Design review of an antibody Fv against YjgF

The target is the translation initiation inhibitor YjgF from Acetobacter.

Target sequence: MKDKTLTRNARSAASRPHVVQTMGGFVLEGLYAPQFRGMELADQCRAAFEEAVPLLEAHDLTLRDVSRIVCHIADADEFPASFPVFRQFFSTTSPGMTMMWLKNAPSSVPKIMIDLIINVPQDEELEAGAGF

Starting Fv, numbered sequentially along its heavy (H:) and light (L:) chains: VH: EVQLVQSGAEVKKPGSSVKVSCKASGYTFTNFYISWVRQAPGQGLEWMGVIYPEYGTTNYAQKFQGRVTITADESTSTAYMELSSLRSEDTAVYYCARFNLLQMVALDYWGQGTLVTVSS VL: NFMLTQPHSVSESPGKTVTISCTRSSGSKSPLLVQWYQQRPGSAPTTVIYENDFRPSGVPDRFSGSIDSSSNSASLTISGLKTEDEADYYCQSIDFSNFLLVFGGGTKLTVL

In silico complex, binder last:
Amino acid sequence: MKDKTLTRNARSAASRPHVVQTMGGFVLEGLYAPQFRGMELADQCRAAFEEAVPLLEAHDLTLRDVSRIVCHIADADEFPASFPVFRQFFSTTSPGMTMMWLKNAPSSVPKIMIDLIINVPQDEELEAGAGF
Amino acid sequence: EVQLVQSGAEVKKPGSSVKVSCKASGYTFTNFYISWVRQAPGQGLEWMGVIYPEYGTTNYAQKFQGRVTITADESTSTAYMELSSLRSEDTAVYYCARFNLLQMVALDYWGQGTLVTVSS
Amino acid sequence: NFMLTQPHSVSESPGKTVTISCTRSSGSKSPLLVQWYQQRPGSAPTTVIYENDFRPSGVPDRFSGSIDSSSNSASLTISGLKTEDEADYYCQSIDFSNFLLVFGGGTKLTVL
């Protein structure tokens, strides 16, 4: 019995943010500051969004396409300092924001990790214009 | 334009329950938390709890834990607040408000309020 | 969790300046993050200041907010007072550790 699931999970899930195509669009999973050790939460948040830009561009997406921001927050006391960062990156759009608190998170994990959900509208133009 | 329209005033007996509705329009309902805030006559604003409609997850002020239930129906873009075991002290105007975390970190749109009178 | 304390009432004449204080109880390690709401009689509250010192679109620039971390407090300042500013004012913050919204007790502003 071959265990292809363990091999894929070990390589893709352990350490790198990646874009997943969904039925309704895309999800950019697992954003965090790569050098997070010793950084305050707001700086980790900024670095995570800076990492997101090239990953989205590889799929012809930008942060303006984001429908929902999912924050996994390990440090609730520092979290309020992140709101200027959210305004910096999302000043022209209104994505949803989900906050998930990580109770008792060890210092070995980032203070904030981010998933970006991109809902592509139902392609009515393709459905209406696609005579095929 | 964003609007939150609440159900009409209610008169209740002690020991009964009340369920207030809050119909949202003009925005993506699942993108924002909905908070419930009450105000007794001549008193200040009192936060009761919040719901995140996308997941149906809630958080309640300790004072109301066990008596309040907040729900949301995505198909009608409507939030509900139910308060049970009513007492005369529960006489208040009940507001729903949209909690805009990303742009403002504020309750940016409020319903018109629903007066609930609890009298024997 | 924490409490927010406001003066019960303040008064001042048209054209003058008033400041309404909001003091957070001790014990919180978070930076101050304070919103201010105006409530006129018979109406729902509206936001006049968010995130300490920002104004929503449509709020006159005579409304300003500030914080003082050393005294663990926030202030709403209204200059050039107008009779239409007569209202109740509430500060509000968030306890993110417990995800609770916390309101101050409210301040009645009288414009004489």
């Amino acid at each position: 019995m071959k265990d292809k699931t363990l091999t894929r999970n070990a390589r893709s899930a352990a350490s790198r943010p990646h874009v997943v195509q969904t039925m309704g669009g895309f999800v950019l999973e697992g954003l965090y500051a790569p050098q997070f050790r010793g950084m305050e939460l707001a700086d980790q948040c900024r670095a995570a969004f800076e990492e997101a830009v090239p990953l989205l561009e590889a799929h012809d997406l930008t942060l303006r396409d984001v429908s929902r921001i999912v924050c996994h927050i390990a440090d609730a006391d520092e979290f309020p300092a992140s709101f200027p960062v959210f305004r910096q990156f999302f000043s022209t759009t209104s994505p949803g924001m989900t906050m998930m608190w990580l109770k008792n998170a060890p210092s070995s994990v980032p203070k904030i990790m981010i998933d970006l959900i991109i809902n592509v509208p139902q392609d009515e133009e393709l459905e209406a214009g696609a005579g095929f | 334009e964003v609007q939150l329209v609440q159900s009409g005033a209610e008169v209740k007996k002690p020991g009964s329950s009340v369920k207030v509705s809050c119909k949202a329009s003009g925005y993506t309902f699942t993108n924002f938390y909905i908070s419930w805030v009450r105000q007794a006559p001549g008193q200040g604003l009192e936060w009761m709890g919040v719901i995140y409609p996308e997941y149906g997850t809630t958080n309640y002020a300790q004072k109301f834990q066990g008596r309040v239930t907040i729900t949301a129906d995505e198909s009608t873009s409507t939030a509900y607040m139910e308060l049970s075991s009513l007492r005369s002290e529960d006489t208040a105007v009940y507001y729903c408000a949209r909690f805009n975390l990303l742009q403002m970190v504020a309750l940016d749109y409020w319903g018109q309020g629903t007066l609930v009178t609890v009298s024997s | 969790n924490f409490m927010l304390t406001q003066p019960h009432s303040v008064s001042e004449s048209p054209g003058k300046t008033v400041t309404i204080s909001c003091t957070r109880s001790s014990g919180s390690k978070s930076p101050l993050l304070v919103q201010w709401y105006q409530q006129r009689p018979g109406s729902a509250p509206t936001t006049v200041i968010y995130e300490n010192d920002f104004r929503p679109s449509g709020v006159p620039d005579r409304f300003s907010g500030s914080i003082d971390s050393s005294s663990n407090s926030a202030s709403l300042t209204i200059s050039g007072l107008k009779t239409e500013d007569e209202a109740d004012y509430y500060c509000q913050s968030i306890d993110f550790s417990n995800f609770l919204l916390v309101f101050g007790g409210g301040t009645k502003l009288t414009v004489l």

All structures and binding effects here are computed rather than measured, and they may be mistaken.

Once L:F96S is made, the binder is predicted to grip the target far more loosely than the starting design does. L:Phe96, in CDR-L3, lies against a hydrophobic patch formed by the target's Phe79, Pro80, Phe83, Met99 and Trp101. Serine is small and polar and cannot cover that surface, and with it the binder can no longer be placed reliably on the target. The phenyl ring therefore appears to anchor the interface. The starting design remains the baseline, the design on which the next variant is built and against which it is judged.

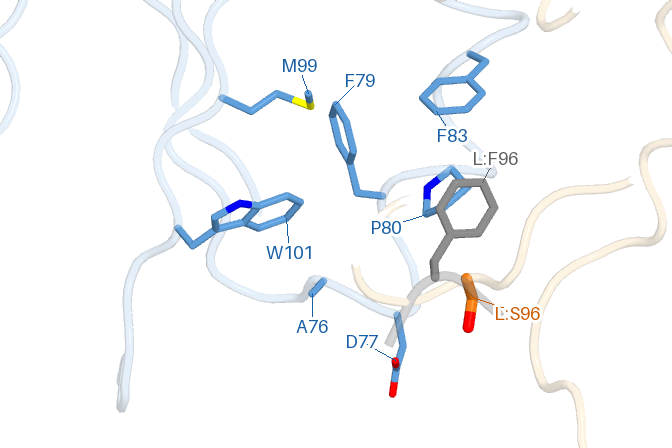
L:F96S is shown with the old side chain in gray, the new one in orange and target residues in blue, including Phe79, Pro80, Phe83, Met99 and Trp101. In every panel, a dashed line is a polar contact in that particular model; only those that persist from model to model count as bonds in the text.

Relative to the baseline, H:E54Y makes the Fv a better predicted binder. H:Glu54, in CDR-H2, rests against the target's Arg68 and forms a salt bridge with it. Tyrosine gives up the salt bridge but stays against the arginine. An aromatic ring can pair well with the flat, charged end of arginine and is less costly to remove from water than a carboxylate, which may explain the gain. This variant becomes the baseline.

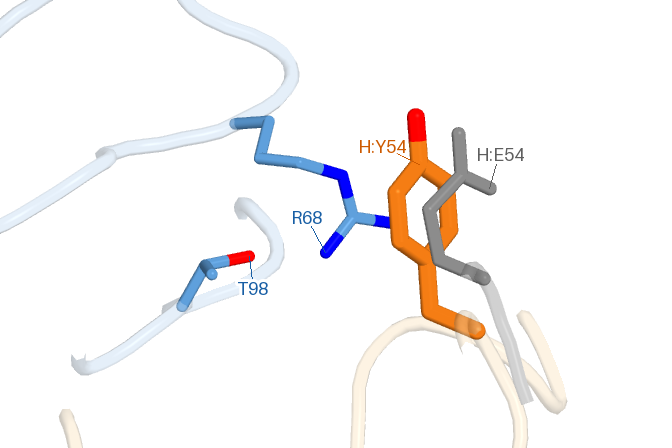
H:E54Y is shown with the target's Arg68 and Thr98.

With H:Y54Q and L:K29Y together, modelled binding deteriorates sharply. H:Gln54 still touches the target's Arg68 and adds a hydrogen bond to it, but has no ring. In CDR-L1, L:Lys29 lies against the target's Asp77, whereas tyrosine finds no lasting partner. Elsewhere, L:Ser30 gains a hydrogen bond to Asp77 as L:Ser97 loses its own, and H:Tyr33 leaves the target's Met99. Losing the ring, losing a positive charge beside the aspartate, or both could be responsible. Neither swap is kept.

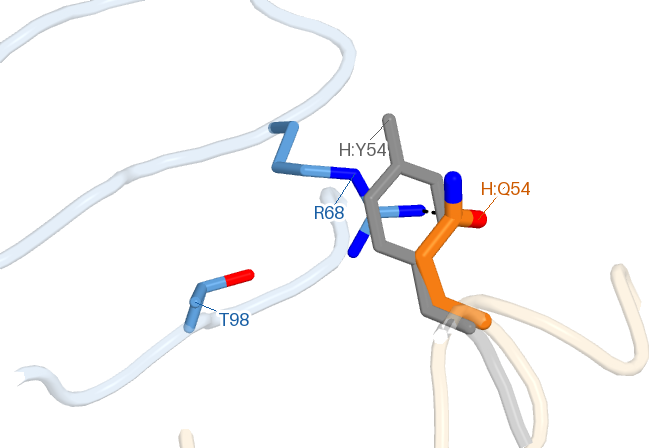
H:Y54Q is shown beside the target's Arg68 and Thr98.

The swap L:L33V leaves predicted affinity about where it is. L:Leu33, in CDR-L1, contacts the target's Pro80 and Phe83, while the shorter valine only grazes Pro80. The full reach of leucine thus seems to add little, although it meets the same patch as L:Phe96. With no gain from valine, the baseline keeps leucine.

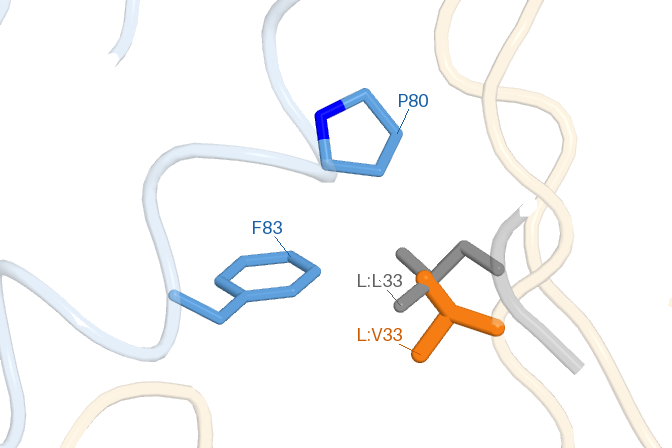
L:L33V is shown with the target's Pro80 and Phe83.

The pair H:Y52V and H:Y54W, compared with the baseline, is predicted to reduce affinity. H:Tyr52, in CDR-H2, sits against the target's Thr98 and hydrogen bonds to Arg68, Thr98 and the backbone of Met97. Valine keeps none of this, while tryptophan at H:54 stays against Arg68. H:Tyr33 picks up a bond to the Met97 backbone, H:Asn31 loses its bond to Arg68, and a bond to the target's Asp77 again passes from L:Ser97 to L:Ser30. The lost polar contacts at H:52 are a plausible cause, but the bulkier tryptophan may also contribute. Both swaps are dropped.

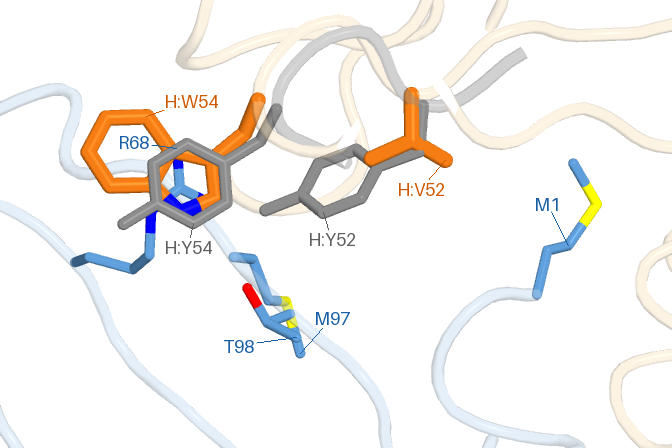
H:Y52V and H:Y54W are shown with the target's Met1, Arg68, Met97 and Thr98.

Once H:Y55D is made, the binder is expected to hold the target about as tightly as the baseline does. H:Tyr55, also in CDR-H2, leans on the target's Thr98, and aspartate makes no persistent contact in its place. H:Tyr52 loses its hold on Thr98 too, and L:Ser97 loses its hydrogen bond to the target's Asp77. These contacts may be worth little in this setting, but they do not explain why the outcome is level. The baseline is unchanged.

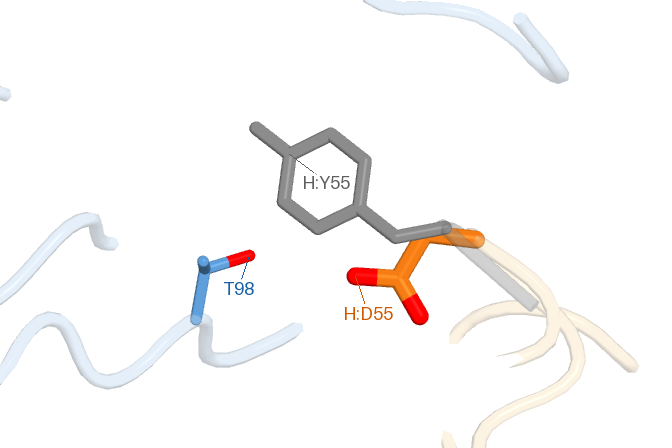
H:Y55D is shown beside the target's Thr98.

Relative to the baseline, L:S97R gives an equivalent binder in the prediction. In CDR-L3, the hydrogen bond from L:Ser97 to the target's Asp77 is replaced by a salt bridge, and H:Tyr33 loses contact with the target's Met99. The charge pair may only repay the cost of ordering a long side chain and stripping water from it. As at H:54, a salt bridge does not by itself bring an advantage. Serine stays.

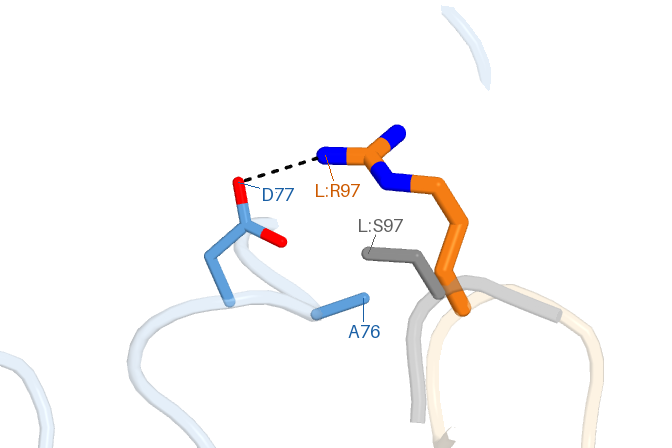
L:S97R is shown with the target's Ala76 and Asp77.

After L:S30G, computed binding deteriorates. L:Ser30, in CDR-L1, fits against the target's Asp77 and hydrogen bonds to its backbone. Glycine makes only a glancing contact there, and the bond from L:Ser97 to Asp77 also disappears. Since that second bond is lost without penalty in the H:Y55D variant, the likelier causes are the missing L:Ser30 contacts and the extra flexibility that glycine gives a loop. The swap is not kept.

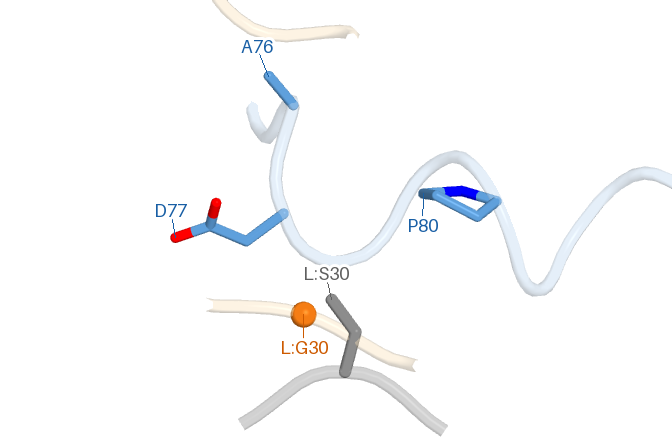
L:S30G is shown with the target's Ala76, Asp77 and Pro80.

The neighbouring swap, L:P31L, weakens predicted affinity. L:Pro31 only brushes the target's Asp77, Pro80 and Ala81, and leucine has no stable contact at all. The larger changes are next door: L:Ser30 loses both its close fit to Asp77 and its hydrogen bond to that backbone, although L:Lys29 gains a salt bridge with Asp77. Proline restricts the backbone, so its role is probably to shape CDR-L1 and present the serine. The baseline retains it.

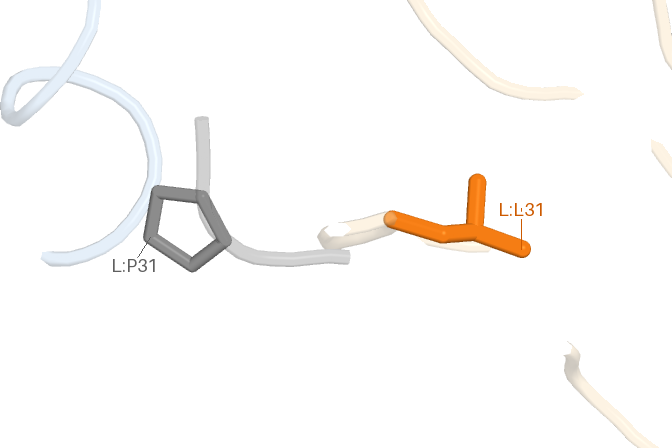
L:P31L is shown with the old binder laid onto the new pose, and no target residue is near enough to be drawn.

H:V105G, compared with the baseline, is predicted to reduce affinity. H:Val105, in CDR-H3, meets the ring of the target's Phe83, which glycine cannot reach. No other contact changes, suggesting that this small hydrophobic contact matters, although a more flexible loop could add to the loss. Valine stays.

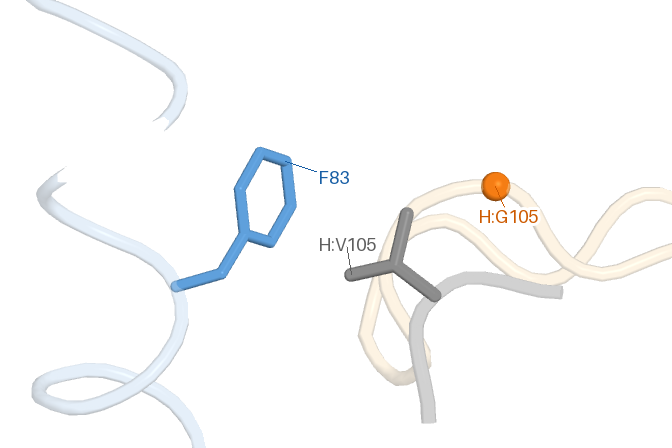
H:V105G is shown beside the target's Phe83.

Once H:Y54F is made, the modelled grip on the target is about as tight as the baseline's. Phenylalanine lies against the target's Arg68 just as tyrosine does. The two differ only by a hydroxyl, so the result supports the inference that the ring provides the advantage over glutamate. The baseline continues with tyrosine.

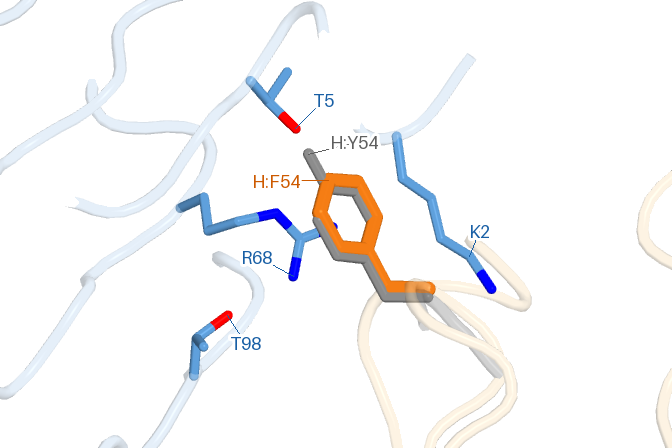
H:Y54F is shown with the target's Lys2, Thr5, Arg68 and Thr98.

Relative to the baseline, H:Y52N with H:L102I makes a better predicted binder. H:Asn52 keeps a hydrogen bond to the target's Thr98 and gives up the other contacts of tyrosine. In CDR-H3, H:Leu102 touches the target's Ile69, Phe86, Phe90 and Pro95, whereas isoleucine, which branches nearer the backbone, settles against Phe90 and Met97. H:Tyr33 gains a hydrogen bond to the backbone of the target's Met99, and H:Asn31 loses its bond to Arg68.

The swapped residues touch less of the target than before, so their contacts alone do not explain the gain. They may let the heavy chain sit more comfortably along the target strand that carries Met97, Thr98 and Met99, with asparagine offering a polar group that valine lacks. Neither swap can be credited separately, and both enter the baseline alongside H:E54Y.

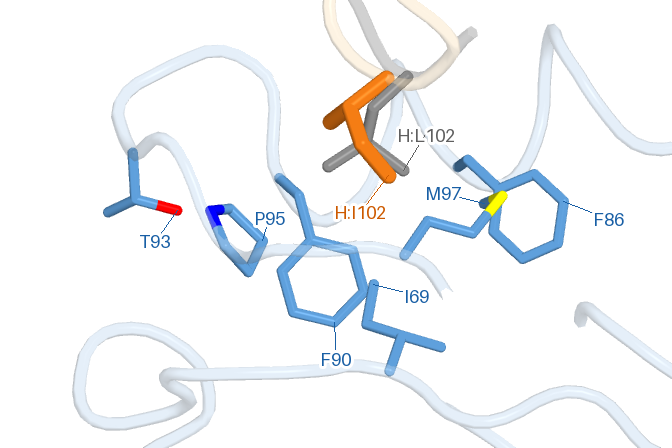
H:L102I is shown with the target's Ile69, Phe86, Phe90, Thr93, Pro95 and Met97.

After H:V105P and L:S30G together, predicted binding declines. Proline preserves the contact that H:Val105 makes with the target's Phe83, and L:Phe96 gains a contact with the target's Ala76. Glycine at L:30 again loses the hydrogen bond to the backbone of the target's Asp77 and scarcely reaches that residue. L:S30G is unfavorable alone and could account for this result, which leaves the effect of proline unresolved. Neither swap is carried forward.

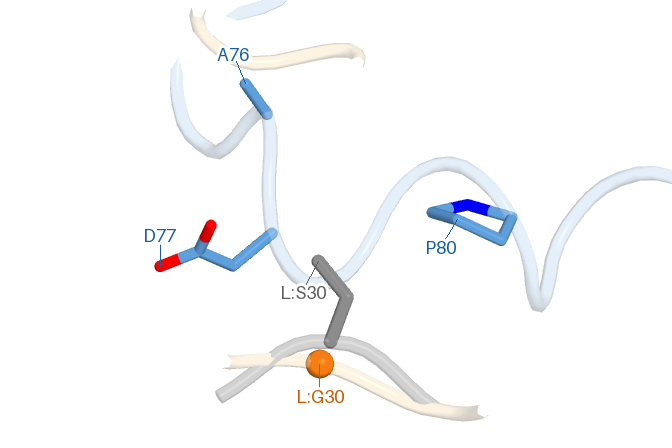
L:S30G is shown near the target's Ala76, Asp77 and Pro80.

The swap L:D53T leaves computed affinity essentially as it is. Neither aspartate nor threonine at this CDR-L2 position makes a sustained contact with the target, which probably explains why removing the charge matters so little. The baseline keeps aspartate.

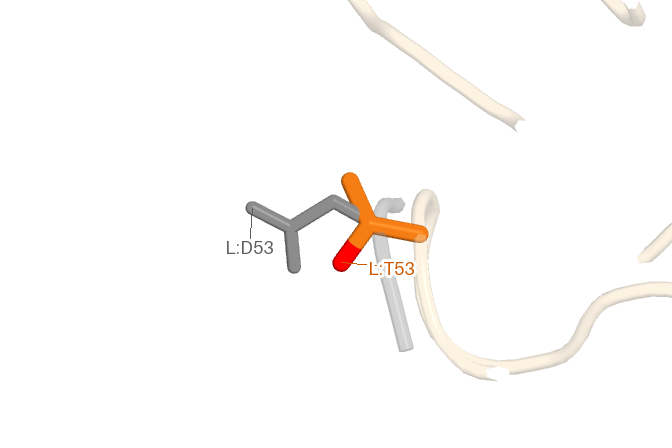
L:D53T is shown with no target residue close enough to be drawn.

The pair H:N52Y and H:Y54E, compared with the baseline, is predicted to lower affinity. It restores the starting CDR-H2 while retaining H:Ile102. H:Tyr52 keeps the hydrogen bond to the target's Thr98 and also rests against it. H:Glu54 regains the salt bridge with the target's Arg68 but lacks the contact that tyrosine now makes with Lys2. The hydrogen bonds from the H:Thr30 backbone to Arg68 and from L:Ser97 to the target's Asp77 are lost. The result fits a preference for a ring at H:54, though it does not isolate the effect of H:52. Both swaps are dropped.

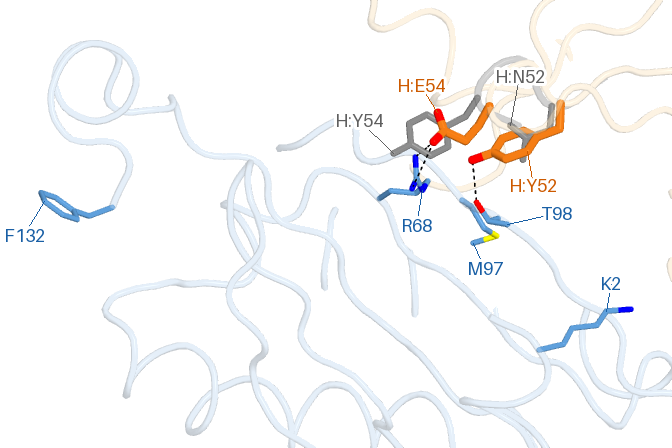
H:N52Y and H:Y54E are shown with the target's Lys2, Arg68, Met97, Thr98 and Phe132.

The best design overall carries H:Y52N, H:E54Y and H:L102I. It is predicted to bind better than the starting Fv, and its interface is modelled with confidence.

Final sequence: VH: EVQLVQSGAEVKKPGSSVKVSCKASGYTFTNFYISWVRQAPGQGLEWMGVINPYYGTTNYAQKFQGRVTITADESTSTAYMELSSLRSEDTAVYYCARFNLIQMVALDYWGQGTLVTVSS VL: NFMLTQPHSVSESPGKTVTISCTRSSGSKSPLLVQWYQQRPGSAPTTVIYENDFRPSGVPDRFSGSIDSSSNSASLTISGLKTEDEADYYCQSIDFSNFLLVFGGGTKLTVL

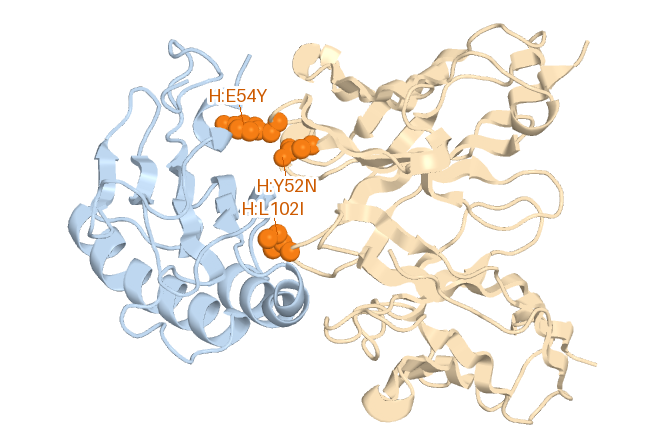
The whole final complex is shown with the target in pale blue, the binder in pale orange and the side chains that differ from the start as orange spheres.

The predictions favor a binder that covers the target's hydrophobic surface around Phe83 and Met99. The clearest requirements are the large aromatic side chain of L:Phe96 and a hydrophobic side chain such as valine at H:105. H:Tyr33, H:Leu101 and L:Phe99 also cover this surface, but their importance is untested. Beside the target's Asp77, the predictions favor the small hydrogen-bonding L:Ser30, followed by L:Pro31, which probably holds it in place.

At the target's Arg68, the preferred partner is a ring at H:54, with tyrosine and phenylalanine about equal. Asparagine at H:52, bonded to the target's Thr98, and isoleucine at H:102, against its Phe90 and Met97, are favored as a pair and are best kept together. There is some freedom at L:33, L:53, L:97 and H:55, each of which accepts the one swap tried with little predicted change.

The predictions argue against a small polar residue at L:96, glycine at L:30 or H:105, and leucine at L:31. They also disfavor H:Y54Q with L:K29Y, and H:Y52V with H:Y54W. Choosing a residue for its salt bridge alone has no support here, since arginine at L:97 brings no predicted gain and glutamate at H:54 does worse than an uncharged tyrosine.